# Exploring a minibinder interface with a head-tail joining protein

The target was a head-tail joining protein from a viral metagenome.

Target sequence: MIGTYLVDRITHRMDKGTDKWQEPNDTVDVTRKAFIDYGEHRIQNEMGEVVVSMAKVHMRPLTVIVKDFDTRAINTICYRDKIIFDGIEHAIMRISKSRDFSVRSMDVYVT

Starting binder: QDEDDEEVTVTINFKLGKDKTPVKATLNFNFENGKAKKVEIKVEADGKEKTATAEVDEKDIAKALADLLQ

Co-folded model of the target and the binder:
Amino acid sequence: MIGTYLVDRITHRMDKGTDKWQEPNDTVDVTRKAFIDYGEHRIQNEMGEVVVSMAKVHMRPLTVIVKDFDTRAINTICYRDKIIFDGIEHAIMRISKSRDFSVRSMDVYVT
Amino acid sequence: QDEDDEEVTVTINFKLGKDKTPVKATLNFNFENGKAKKVEIKVEADGKEKTATAEVDEKDIAKALADLLQ
């Protein structure tokens, strides 16, 4: 059911971690189905500041991680990752998990 | 409980060796009936393209990538 609404595709660019031994231009990108809800959303970021996101990206839930790992599973996401659509790299402002009846989902608010 | 057939593409861009040669590795996971048994791997470097197929297992994928990067 959720897959029926995910008509968009985004590129999830995974962060390479805090180690500086890799080149800045190295990337690991995963193509994912999503629904992009364009429009401004007033949200509170990780630092408690009220900011305006430019879009909300609705997708299948990923495991939210906060620590850097030497190896990351492709079904993980963290706030250092980027979301790419319309040829633009967007920073993540907030990740929220939700339940829509019996279907779990995830909202990613981006700049 | 996600039983949709789908293709998942992972693209890895990095620079290899002392010469910092740009490398693009593409892993295509083909799910059929919710199962992915094999992954198609493509490596592009120096204007050349190499491909391989591996089992969907971290160890087998790593070996296939290493073989293509030789």

All structures and binding effects described here were computed, and none has been tested experimentally.

## The first strand and its flanking loops

Round 1 made the substitution K20→M in a binder loop, where lysine formed a salt bridge with target E23. Predicted binding was about the same, so the starting design remained the reference, the best design so far. Methionine rested against E23, suggesting that the charge pair was dispensable.

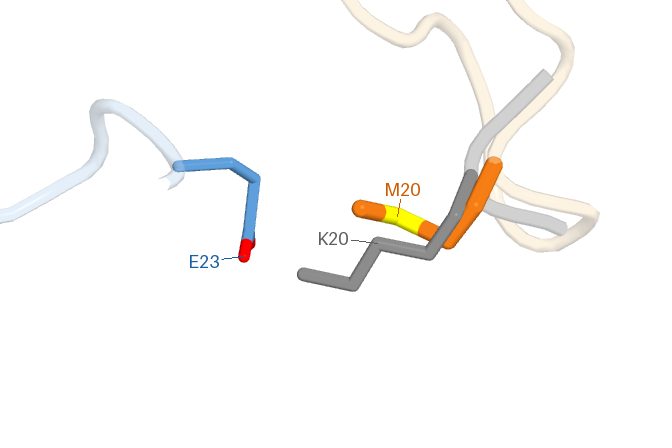
K20→M beside target E23, with the old side chain in gray, the new one in orange and the target in blue. Dashes in these pictures mark polar contacts in a single prediction; the text goes by what most predictions agree on, which may be fewer bonds.

Round 2 combined E7→L, V10→I, I12→P and K15→E in the binder's first strand. V10 had packed against target V30, while the others grazed target R9 and N25 through V28. The variant was predicted to bind worse and had no reliable pose. Proline lacks an amide hydrogen and may have disrupted the strand, although it was never tested alone.

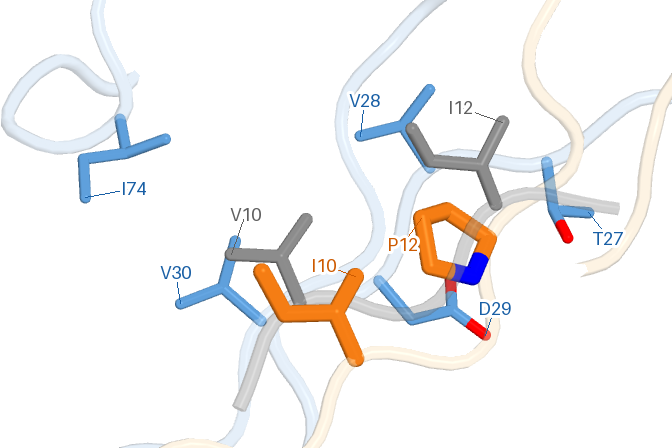
V10→I and I12→P laid onto the reference pose, near target T27, V28, D29 and V30.

Round 3 tried D4→E, V8→H, T9→S and N13→V. Binder D4 had formed a salt bridge with target R60, and V8 had brushed target V30 and T31. Binder T9 and N13 had paired backbones with target T31 and T27, with N13 also making another hydrogen bond to T27. Together, the substitutions were predicted to impair binding. No dependable arrangement emerged to show which was responsible.

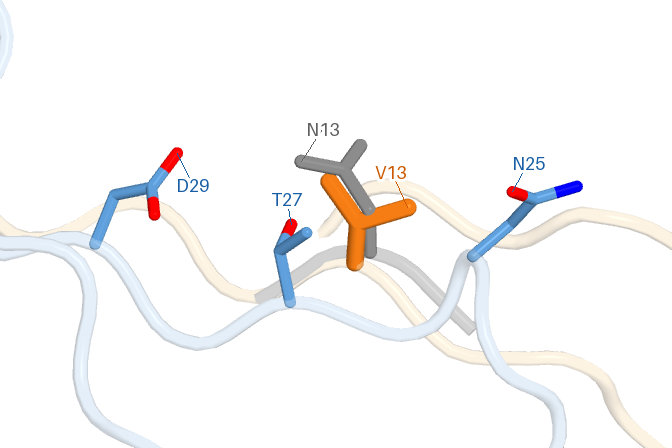
N13→V superimposed on the reference pose, with target N25, T27 and D29.

In round 4, V10→M lengthened the side chain that met target V30. Predicted binding hardly changed, and valine stayed. Methionine also reached target V28 and I74, and binder V8 gained contact with I74. This hydrophobic patch apparently accepted a longer residue without rewarding it.

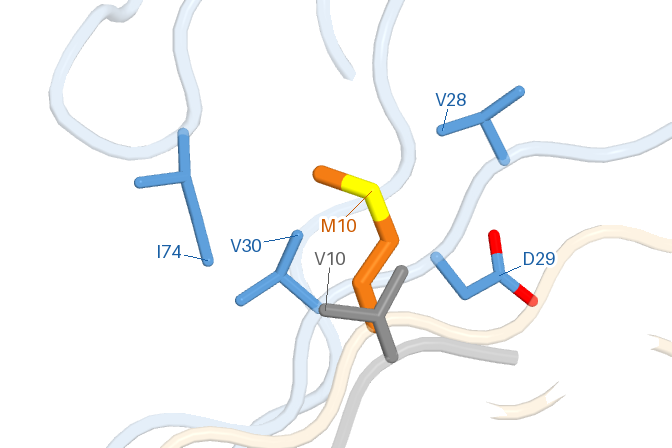
V10→M among target V28, D29, V30 and I74.

Round 5 grouped E6→A, V10→N, T11→I and K20→M. On the target, the old residues had respectively grazed K33, packed against V30, paired with the D29 backbone and formed a salt bridge with E23. This design was predicted to bind worse and could not be placed with confidence. A polar asparagine facing target V30 was one plausible cause.

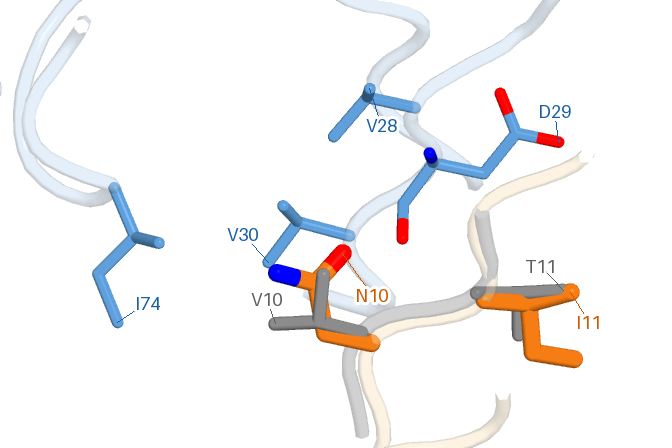
T11→I and V10→N laid onto the reference pose, beside target V28, D29, V30 and I74.

Round 6 tested T11→I alone, at the position paired with the backbone of target D29. It was predicted to bind far better and became the reference. The backbone bond persisted while the pose shifted: binder D5 and E6 gained hydrogen bonds to target K33, and E6 formed a salt bridge with target R32. Those distant bonds may account for the gain, though the local contacts did not explain why isoleucine brought them about. Its companions in round 5 had evidently masked a useful substitution.

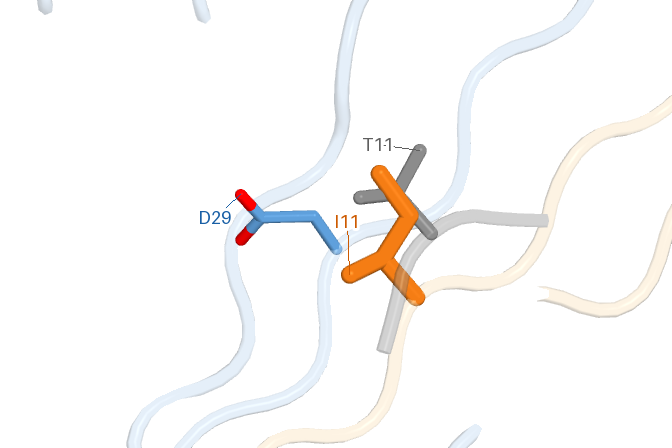
T11→I opposite target D29.

## The helix and the middle of the first strand

Round 7 introduced K15→R, V56→D, E58→R and I61→H. Binder K15 and V56 had lightly contacted target D26 and V66, while helix residues E58 and I61 lay against target K67 and V66. The set was predicted to impair binding severely. The binder moved, positions 56, 58 and 61 lost steady contact, and the new bonds to target R32 and K33 disappeared. Polar groups near a valine, or arginine near a lysine, could have made this surface a poor match.

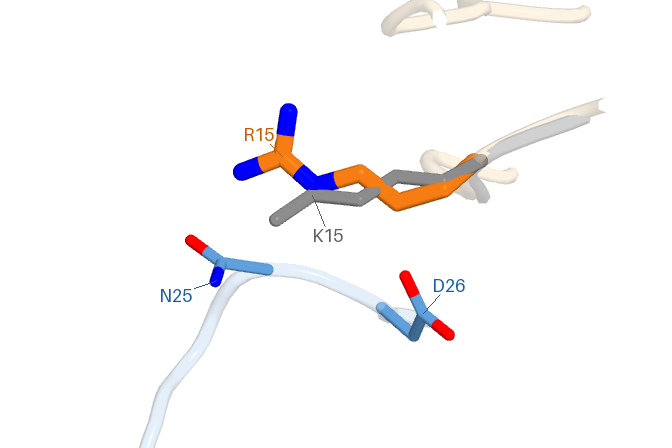
K15→R near target N25 and D26, with the old binder laid onto the new pose.

Round 8 shortened the residue against target V30 with V10→A. The result was predicted to bind worse. Alanine only skimmed target D29, V30 and I74, probably because a methyl group could not fill the space valine had occupied.

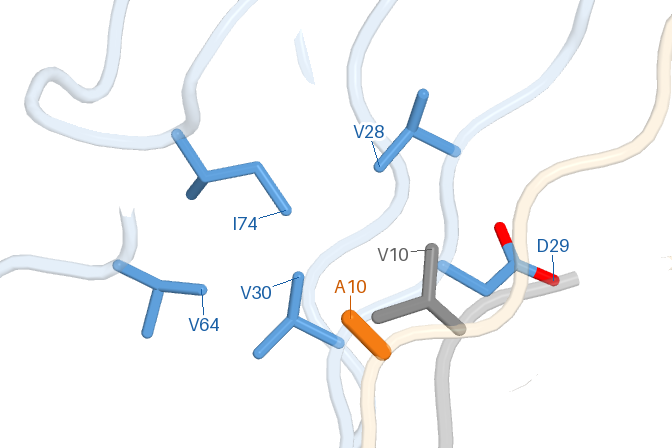
V10→A with target V28, D29, V30, V64 and I74.

Round 9 made F14→Q, replacing a ring that had scarcely reached target D26. This was predicted to improve binding and was carried forward. Glutamine packed against target D26 and F69 and hydrogen-bonded to the F69 backbone. Binder A25 and L69 also met target F69, and binder K15 gained a backbone hydrogen bond to target D26, although the salt bridge to target R32 was lost. A flexible amide probably suited this loop because it could bond where phenylalanine could not.

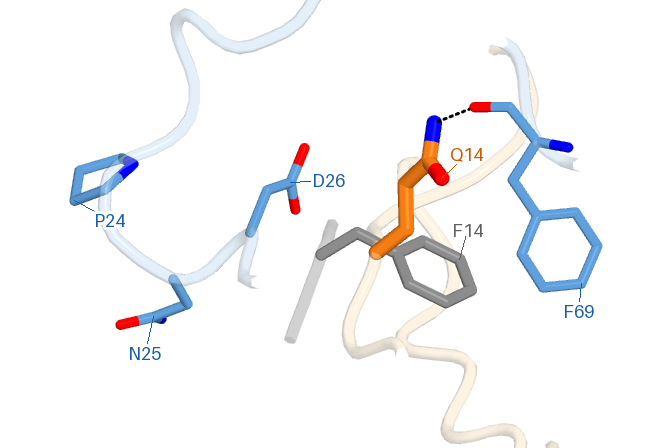
F14→Q beside target P24, N25, D26 and F69.

## The N-terminal loop and the hydrophobic face

Round 10 tried E3→H, where glutamate had rested on target G3 and T4 and bonded through its backbone to target K33. Predicted binding was essentially unchanged, so the reference stood. Histidine lost the packing but kept the backbone bond, suggesting that the side chain mattered little.

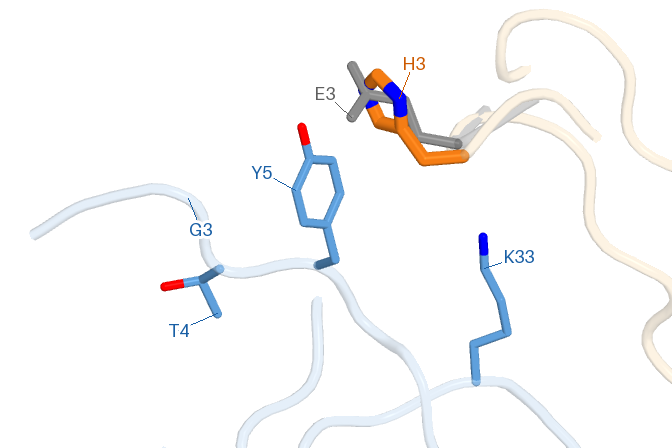
E3→H near target G3, T4, Y5 and K33.

Round 11 isolated V10→N, at a valine now touching target V30 and I74. The variant was predicted to bind far worse, with no trustworthy pose. Alongside the methionine and alanine results, this pointed to a need for both hydrophobicity and sufficient size. It also made asparagine a likely contributor to the loss in round 5.

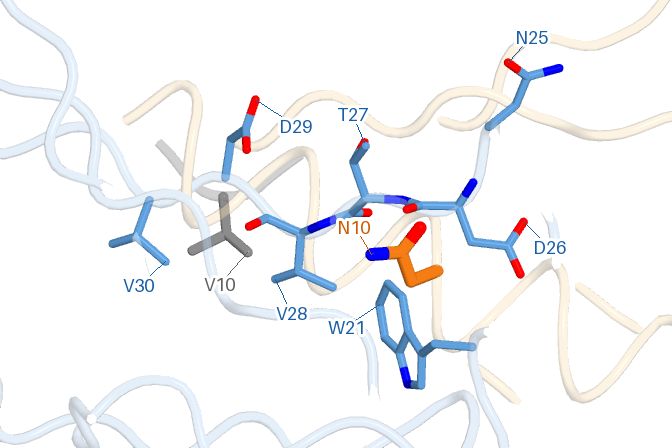
V10→N laid onto the reference pose, with target W21 and N25 through V30.

Round 12 combined V8→I, F29→Y, F31→I and A66→D. Binder V8 had contacted target R32 and L62. Both second-strand phenylalanines had touched target V64, with F29 also reaching target V66, while binder A66 had no steady partner. The combination was predicted to bind better and became the reference.

Binder I8 and Y29 now packed against target V64, and Y29 hydrogen-bonded to the backbone of target I65. Binder I31 made only glancing contact, and D66 made no lasting one. Binder V10, V43 and V56 gained target V66, F69 and I65, respectively, while packing against target I74 and V28 was lost. A closer fit to the loop spanning target V64 to F69 may explain the gain, but no single substitution could be credited.

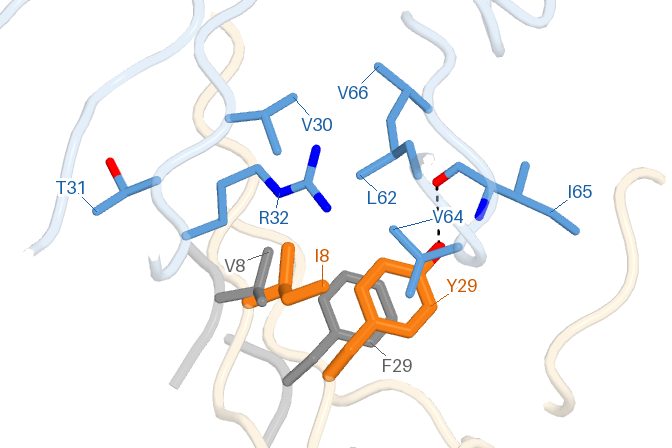
V8→I and F29→Y with target R32, L62, V64, I65 and V66.

Round 13 placed D4→W in the binder's N-terminal loop, where aspartate had only brushed target K33 and R60. It was predicted to impair binding sharply. Tryptophan made extensive contacts, including target I2, L6, P61 and V103, and bonded to the backbone of target R104. However, the pose shifted, costing hydrogen bonds to target K33 and R9 and the packing of binder I8 against target V64. The bulky ring seemed to gain its site at the expense of more useful interactions.

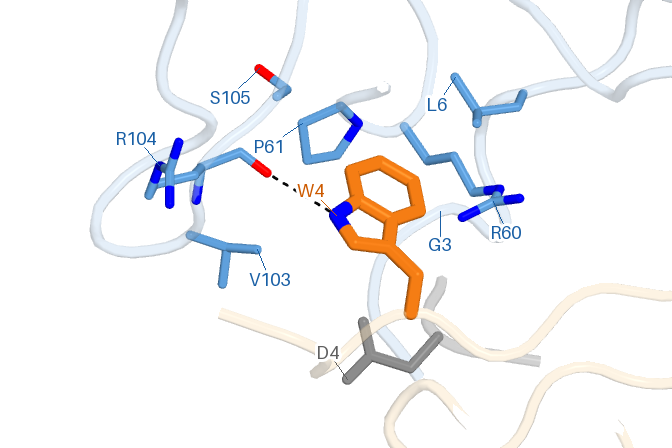
D4→W among target L6, R60, P61, V103 and R104, with the old binder laid onto the new pose.

## The target loop around F69

Round 14 made L16→M at a residue lying against target F69. The variant was predicted to bind about equally well, and leucine stayed. Methionine kept the contact, so either aliphatic side chain appeared adequate beside the ring.

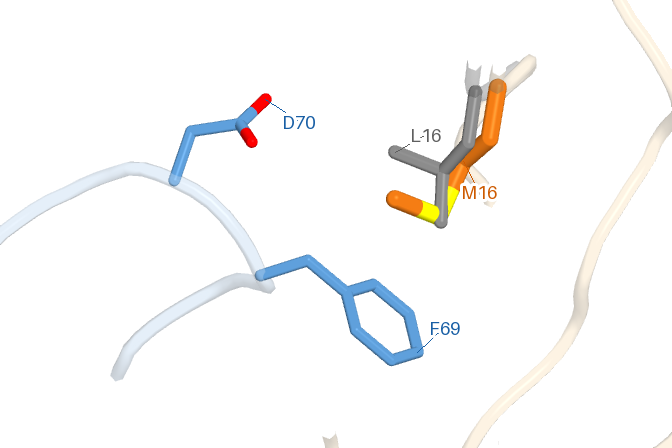
L16→M beside target F69 and D70.

Round 15 brought together E6→Q, L16→F, L27→S and E58→A. On the target, the old residues had respectively bonded to the K33 backbone, packed against F69, grazed I65, and rested on K67 and A73. This design was predicted to bind much worse, and no convincing pose was found. Crowding by phenylalanine or lost packing at positions 27 and 58 might have contributed, but the effects could not be separated.

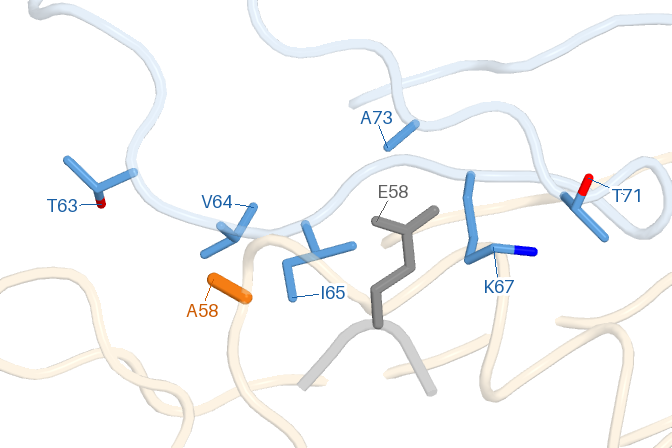
E58→A superimposed on the reference pose, near target I65, K67, T71 and A73.

Round 16 tested Q14→Y. Glutamine had nestled against target D26, D68 and F69, hydrogen-bonding to D70 and the F69 backbone. The substitution was predicted to impair binding greatly. Tyrosine still touched target D26 and F69 but made neither hydrogen bond, and binder I8, I12 and L16 lost their packing against target V64, D68 and F69. As with phenylalanine, an aromatic ring seemed unable to do the amide's job, even with a hydroxyl attached.

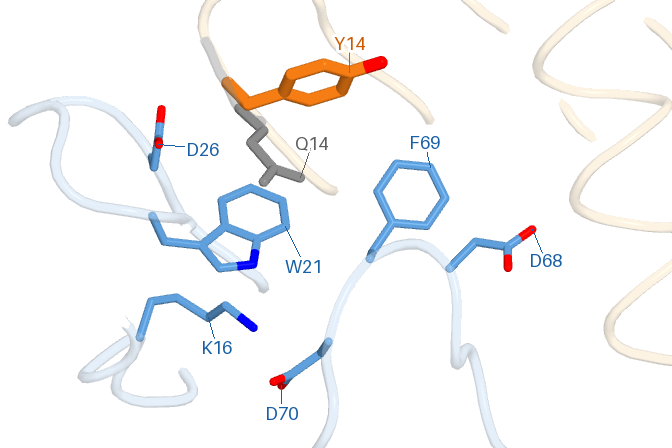
Q14→Y with target D26, D68, F69 and D70.

## The complete interface

The best design came from round 12 and carried V8→I, T11→I, F14→Q, F29→Y, F31→I and A66→D. It was predicted to bind far better than the start, with a confidently modeled interface.

Final binder: QDEDDEEITVIINQKLGKDKTPVKATLNYNIENGKAKKVEIKVEADGKEKTATAEVDEKDIAKALDDLLQ

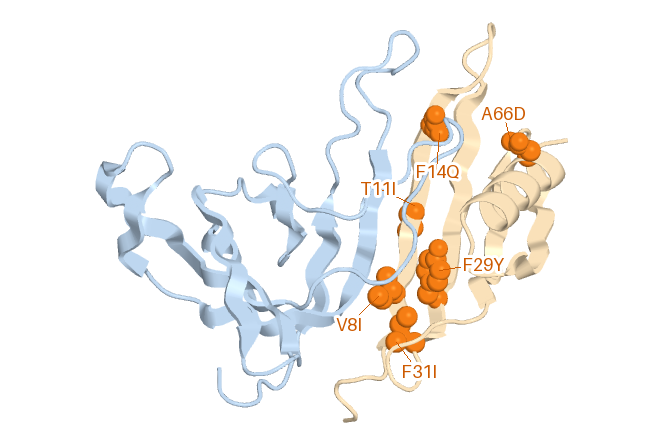
The final complex, with the target in pale blue, the binder in pale orange and side chains that differ from the start as orange spheres.

The predictions favored a binder strand whose positions 9, 11 and 13 paired with the backbone of target T31, D29 and T27, supported by N-terminal hydrogen bonds to target K33 and R9. Along that strand, they preferred isoleucine to threonine at 11, a hydrophobic residue such as valine or methionine at 10, and glutamine at 14 to bond with target F69 and D70.

They also favored a largely hydrophobic face against the target's V64 to F69 loop. Binder I8 and Y29 met target V64, binder V56 and I61 met target I65, and aliphatic binder residues including L16, V43 and L69 surrounded target F69. Binder positions 3, 16 and 20 tolerated the single substitutions tried. The predictions argued against a tiny or polar residue at 10, an aromatic ring at 14, and tryptophan at 4, where extra contacts came with a displaced binder.